A glutamine on a helix of the target, a GAF domain-containing protein from Opisthokonta, sits at the centre of this binding site. Nonpolar side chains lie beside it, acidic ones surround them, and a 64-residue helical minibinder is modelled across the patch. All structures and binding outcomes here are computed predictions, not measurements.

Target sequence: MKDIGTNTNPQLPKSEFYKDLAEQINAITEDQSYWVTNLSNASAVIFHELNSLAHFQEKPINWAGFYITDPTNDQRLILGPFQGKVACTEIPFGKGVCGAAASTMQTQLVRDVHEFPGHIACDSASNSEVVVPLVVNGKLVGVLDIDCQEKEGFDEDDQHGLEAVAKIIINNCVWTN

Starting binder sequence: NREATALMATLTPEERRQVIKQVYADYAAGRVSEEARRKGMSPYAIVQVALVDLAEEKQREAQQ

The two are predicted to dock like this:
């Protein structure tokens, strides 16, 4: 008897999941160049499909979305499209996990946000986080930020998979910054 | 599983891309099968079913 349920196979290995995720995000973003639209669709797909995996059913994702470099102040991020509860509107470069990703242009894989120096608690329910910088021609245009309600929600497979997804999104958007 | 993986390998990237685009366009327009609606399937999940169906169809045609 097939026990499929109504969603993605929750037992799918991460490597196969991220391959499928990248492919679907590419297909729905490649014919649209407007970043608001693409980031909105991407955040929805990422949020819901990660939460369909058995690992994230036990350690729920509570936020997935984007901050973008503020067009009026290039030293801070401003809230972009996302899924989840209301979040911080602005994050200075260098502050918190998102700000660190922005200032270093390196992915921040944080297994316990309470051990991260300078953590900003935009949502007190978040305990682990992964933030991928979005860089175009050496310029930071934003970050992809995903929060988990439990510690150690993310590992290197998530980092590598999300970096691949971020590259697709960057390549399929026109950035005005 | 191995059977699904081998079957999916018969689809070209372009074939897969077109299925994905069609499913998401149908979903956005409210064109969702009664079964998919009843099961509460996301468009992501609908794509996975559609890709298997296409690969099976290609396999049947190739055997003719």
């Amino acid at each position: 008897m097939k026990d499929i349920g109504t969603n993605t196979n929750p037992q799918l290995p991460k490597s196969e999941f991220y391959k499928d995720l990248a492919e679907q995000i590419n297909a729905i973003t490649e014919d649209q160049s407007y970043w608001v639209t693409n980031l909105s669709n991407a955040s929805a797909v990422i949020f819901h499909e990660l939460n369909s995996l058995a690992h994230f059913q036990e350690k729920p994702i509570n936020w997935a979305g984007f901050y973008i470099t503020d067009p009026t102040n290039d030293q801070r991020l401003i809230l972009g499209p996302f899924q989840g509860k209301v979040a911080c509107t602005e994050i200075p470069f260098g502050k918190g996990v998102c700000g660190a990703a922005a200032s270093t242009m390196q992915t921040q894989l944080v297994r316990d946000v309470h051990e991260f120096p300078g953590h900003i608690a935009c949502d007190s329910a978040s305990n682990s986080e992964v933030v991928v910088p979005l860089v175009v021609n050496g310029k930071l245009v934003g970050v992809l930020d995903i929060d988990c309600q439990e510690k150690e929600g993310f590992d290197e497979d998530d980092q590598h998979g999300l970096e691949a997804v971020a590259k697709i999104i960057i390549n399929n958007c026109v950035w005005t910054n | 599983n191995r059977e699904a993986t081998a079957l999916m390998a018969t689809l070209t990237p372009e074939e897969r891309r077109q299925v994905i685009k069609q499913v998401y366009a149908d979903y956005a327009a409210g064109r969702v099968s009664e079964e998919a609606r009843r099961k509460g399937m996301s468009p992501y999940a609908i794509v996975q079913v559609a890709l298997v169906d296409l690969a099976e169809e290609k396999q049947r045609e190739a055997q003719q």

That glutamine is target Q24. The binder meets it with I20 and Y24 from helix 2, and with Y44 and V47 from helix 4. Nearby, binder R16, R17 and K21 pair with the target's acidic residues. Each variant is made from the current lead, the best design so far, which at first is the starting binder.

## Variant 1: Y to F at position 24

For this binder, Y to F at position 24 is predicted to hinder binding. In the current lead, binder Y24 hydrogen-bonds to target Q24 and rests against target I28. Phenylalanine keeps the ring but lacks the hydroxyl, so the missing hydrogen bond is a likely cause. The variant cannot be placed reliably on the target, and the mutation is dropped.

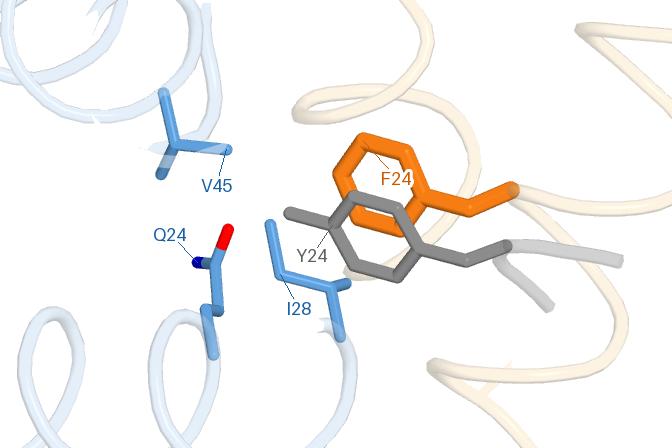
Y to F at binder position 24, with the old side chain in gray, the new one in orange, and target Q24, I28 and V45 in blue. Each close-up shows one of several predicted models, with close polar atoms joined by dashes; the text goes by what most predictions agree on, which may be fewer bonds.

## Variant 2: R to E at position 16

When binding is computed for R to E at position 16, the mutation hurts it badly. Binder R16, on helix 2, lies against target E23 and forms a salt bridge with it. No dependable pose emerges for the glutamate variant, but reversing the charge would be expected to turn that attraction into repulsion. R16 stays.

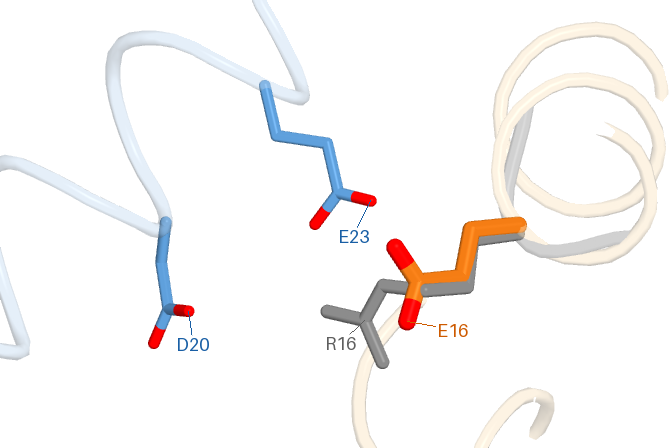
R to E at binder position 16, laid onto the earlier design's pose, beside target D20 and E23.

## Variant 3: I to V at position 20

I to V at position 20 leaves the binder's predicted hold on the target far looser than the current lead's. Binder I20 sits against target E23, Q24 and A27, where helix 2 meets the target helix. Valine is also branched and nonpolar, but has one carbon fewer. Its contacts are uncertain, though the size of the loss suggests that the fit depends on isoleucine's full reach. The lead keeps I20.

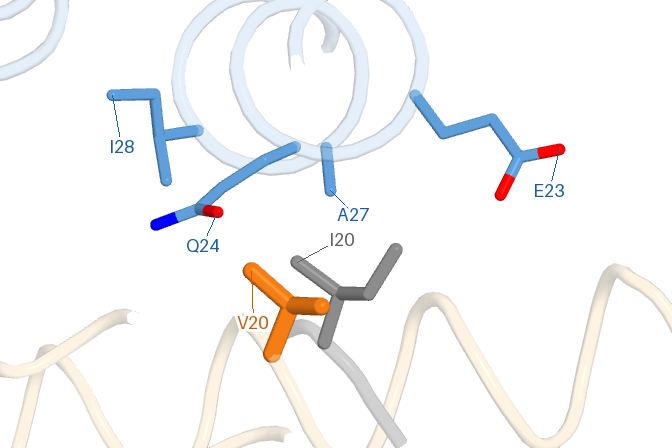
I to V at binder position 20, with target E23, Q24, A27 and I28.

## Variant 4: Y to Q at position 24

As a result of Y to Q at position 24, predicted affinity decreases sharply. A glutamine on the binder could in principle hydrogen-bond to target Q24 as tyrosine does, but it is shorter and has no ring to lay against target I28. The bound arrangement is unresolved, so it is only an inference that a polar group needs the ring to position it. The mutation is set aside.

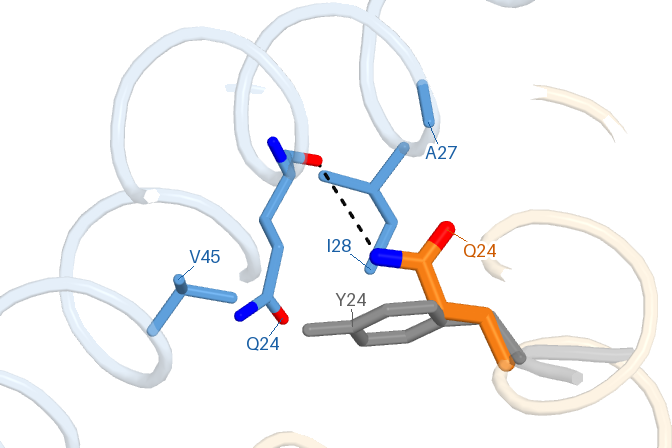
Y to Q at binder position 24, near target Q24, A27, I28 and V45.

## Variant 5: Y to R at position 24

After Y to R at position 24, the modelled affinity for the target is lower. Arginine is long and can donate hydrogen bonds, but it is also flexible and charged, probably a poor match for nonpolar target I28. Its placement is too uncertain to read contacts from. Binder Y24 stays, and its replacements together suggest that both ring and hydroxyl matter.

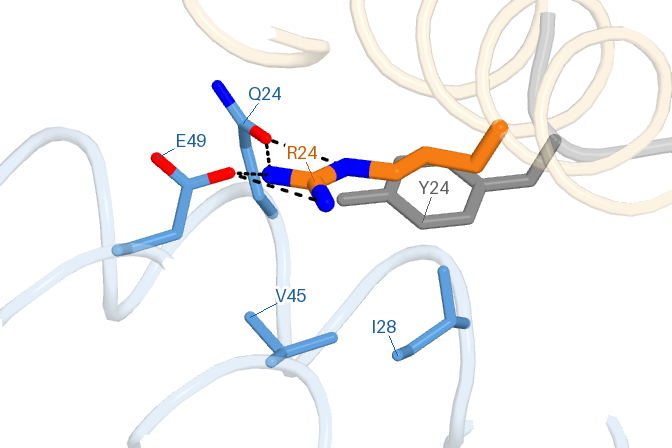
Y to R at binder position 24, with target Q24, I28, V45 and E49.

## Variant 6: Y to H at position 44

For this binder, Y to H at position 44 hinders predicted binding. Binder Y44, on helix 4, nestles against target L21, Q24 and E49, while its backbone hydrogen-bonds to that same Q24. Histidine's smaller, more polar ring may cover the leucine less well, although there is no trustworthy pose to confirm this. The current lead is unchanged.

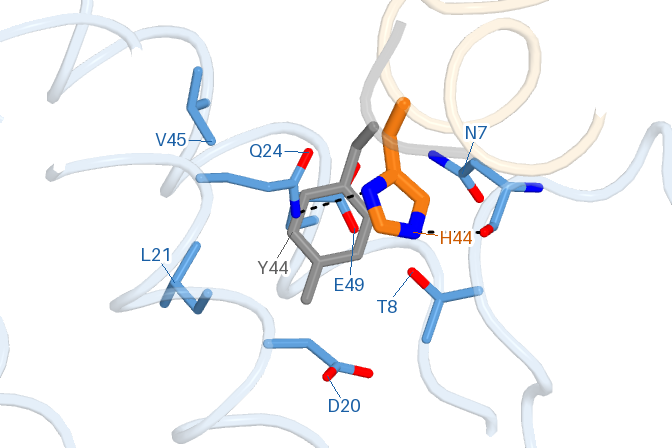
Y to H at binder position 44, among target residues including L21, Q24 and E49.

## Variant 7: I to W at position 20

Binding is modelled for I to W at position 20, and the mutation hurts it. Where isoleucine fits against target E23, Q24 and A27, a broad indole ring may push the helices apart. The new contacts cannot be assigned with confidence. With both a smaller and a larger side chain faring worse, this space appears selective for size and shape, and binder I20 is retained.

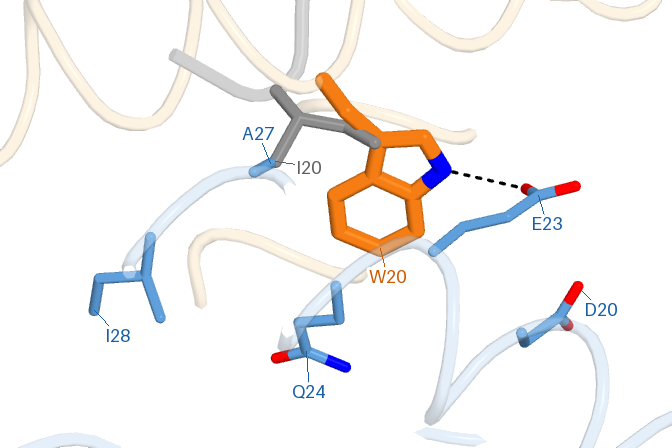
I to W at binder position 20, facing target D20, E23, Q24, A27 and I28.

## Variant 8: V to Y at position 47

Compared with the current lead, V to Y at position 47 leaves the computed grip on the target much looser. Binder V47 is a compact helix 4 residue that touches target Q24. The variant has no clear bound position, but tyrosine plausibly crowds a glutamine already hemmed in by other binder side chains. The mutation is not kept.

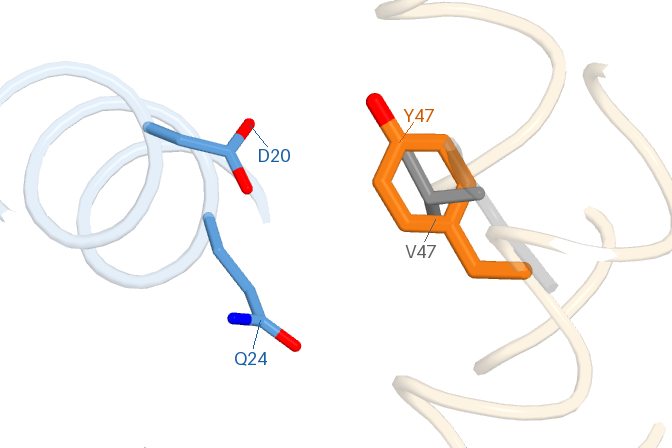
V to Y at binder position 47, next to target D20 and Q24.

## Variant 9: Y to V at position 44

As a result of Y to V at position 44, expected affinity decreases. Valine still touches target Q24 and E49, but the contact with target L21 and the backbone hydrogen bond to target Q24 are gone. Being nonpolar seems insufficient here, perhaps because a short, branched side chain neither reaches the leucine nor seats the backbone well. The variant is passed over.

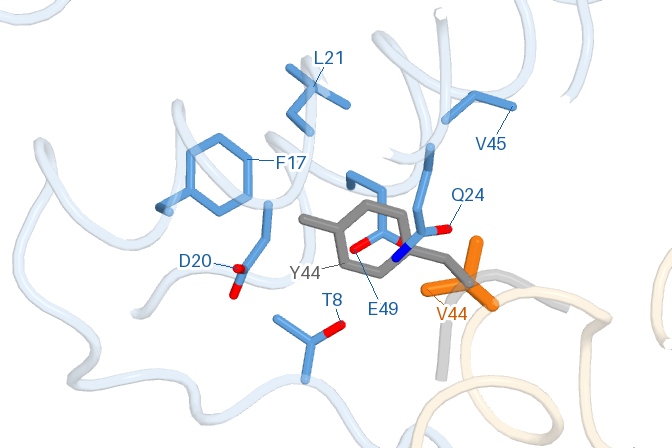
Y to V at binder position 44, with target residues including F17, L21, Q24 and E49.

## Variant 10: V to D at position 47

After V to D at position 47, the predicted affinity is far lower. The mutation replaces valine's nonpolar contact with target Q24 by a carboxylate, which is costly to strip of water and faces an acidic helix. That explanation is tentative, since the complex is poorly defined. Binder V47 remains, and the position appears to suit neither bulk nor negative charge.

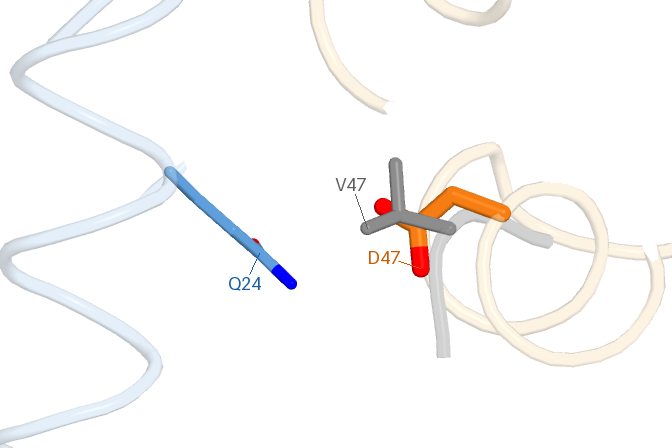
V to D at binder position 47, beside target Q24.

## Variant 11: Y to N at position 44

For this binder, Y to N at position 44 is predicted to be roughly binding-neutral. Asparagine gives up target L21 but stays against target Q24 and E49, and hydrogen-bonds to the glutamine. Elsewhere, binder Y24 gains contact with target V45 and binder S42 hydrogen-bonds to the backbone of target T6, while binder V47 loses touch with target Q24. These gains and losses may cancel, and the variant does not replace the current lead.

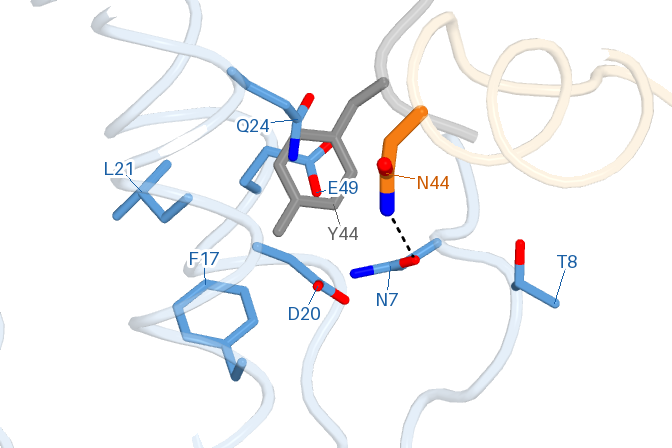
Y to N at binder position 44, near target residues including D20, L21, Q24 and E49.

## Variant 12: S to Y at position 42

Binding is evaluated for S to Y at position 42, which is predicted to hurt it. Binder S42, in the loop before helix 4, hydrogen-bonds to target E49. Tyrosine also carries a hydroxyl, but much farther from the backbone, so it probably cannot make the same bond. How the variant sits on the target is unclear, and S42 is kept.

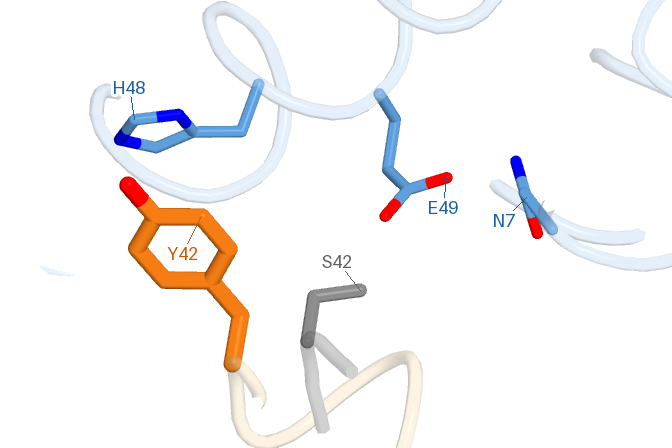
S to Y at binder position 42, with target N7, H48 and E49.

## Variant 13: Y to F at position 44

Y to F at position 44 leaves the binder's predicted hold on the target far tighter than the current lead's. Phenylalanine preserves the contacts with target L21, Q24 and E49 and the backbone hydrogen bond, and it also reaches target F17 and D20. The tyrosine hydroxyl had no evident partner on the target, so removing it may let the ring settle into a largely nonpolar hollow that histidine, valine and asparagine cannot fill. The same mutation fares worse at binder position 24, where the hydroxyl does have a partner. F44 is carried forward.

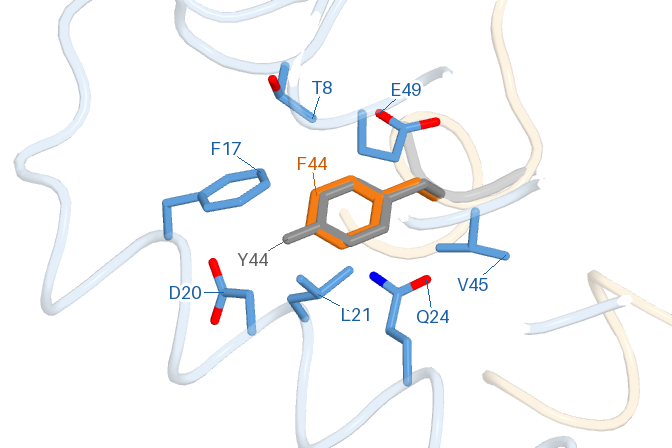
Y to F at binder position 44, among target residues including F17, D20, L21, Q24 and E49.

## Variant 14: Q to R at position 48

As a result of Q to R at position 48, computed affinity increases. Binder Q48, on helix 4, only grazes target D20 and Q24. The longer, positive arginine forms a salt bridge with target D20 and lies against target L12. The binder also shifts, so that its T5 touches and hydrogen-bonds to target E16 and its Y24 presses against target Q24. The gain may reflect both the charge pairing and this repositioning. R48 joins F44 in the current lead.

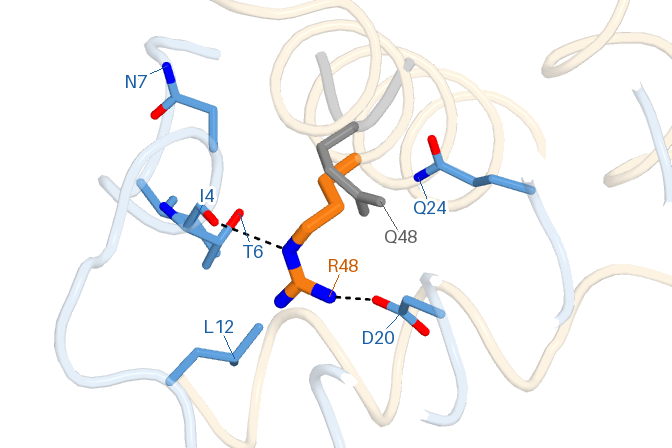
Q to R at binder position 48, with target residues including L12, D20 and Q24.

## Variant 15: A to F at position 45

After A to F at position 45, the predicted affinity for the target is higher. In the current lead, binder A45 on helix 4 merely brushes target N7 and T8. Phenylalanine spreads over G5, T6 and N7 in the target's N-terminal loop, where the glycine probably leaves room for a flat ring. Binder N1 gains hydrogen bonds to the backbone of target G5 and Q11, and the backbone of binder F44 now bonds to target E49, which may also contribute. F45 is kept.

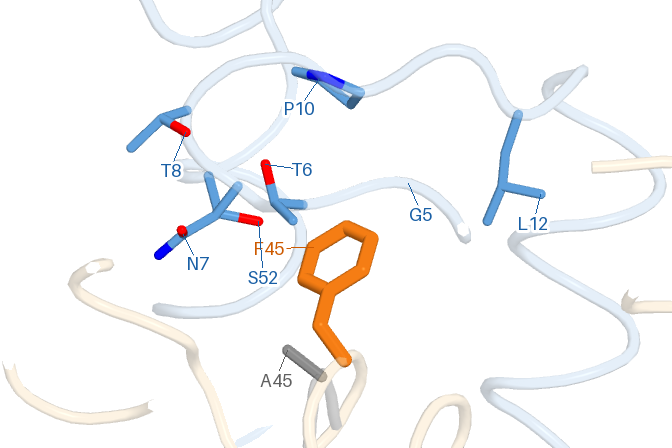
A to F at binder position 45, beside target residues including G5, T6, N7 and T8.

## The final design

The best design of the series combines Y to F at position 44, A to F at position 45 and Q to R at position 48, all on helix 4. It is predicted to bind far better than the start, and its interface is modelled with confidence.

Final binder sequence: NREATALMATLTPEERRQVIKQVYADYAAGRVSEEARRKGMSPFFIVRVALVDLAEEKQREAQQ

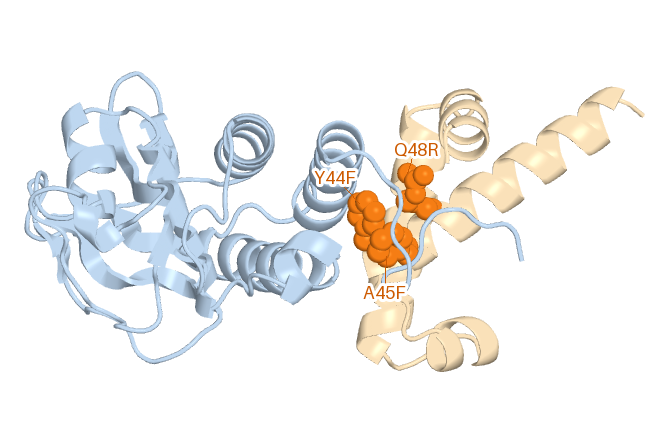
The whole final complex, with the target in pale blue, the binder in pale orange and the side chains that differ from the start as orange spheres.

## What this target wants from a binder

The predictions favor a close fit around target Q24. On the binder, that means isoleucine at position 20, a compact nonpolar residue such as valine at 47, and tyrosine, with both ring and hydroxyl, at 24. Phenylalanine is favored at 44, facing target F17 and L21, and at 45, against the target's N-terminal loop. At 42, a small hydrogen-bonding serine suits target E49.

Around this core, the predictions favor positive charge: binder R16 opposite target E23, and binder R48 opposite target D20. Binder R17 and K21 also form modelled salt bridges, though no variant tests them.

The changes to avoid, by these predictions, are acidic residues at binder positions 16 and 47, bulky aromatics at 20, 42 and 47, and a shorter side chain at 20. Position 24 does worse with every replacement tried for its tyrosine, and position 44 gains nothing from side chains smaller than phenylalanine.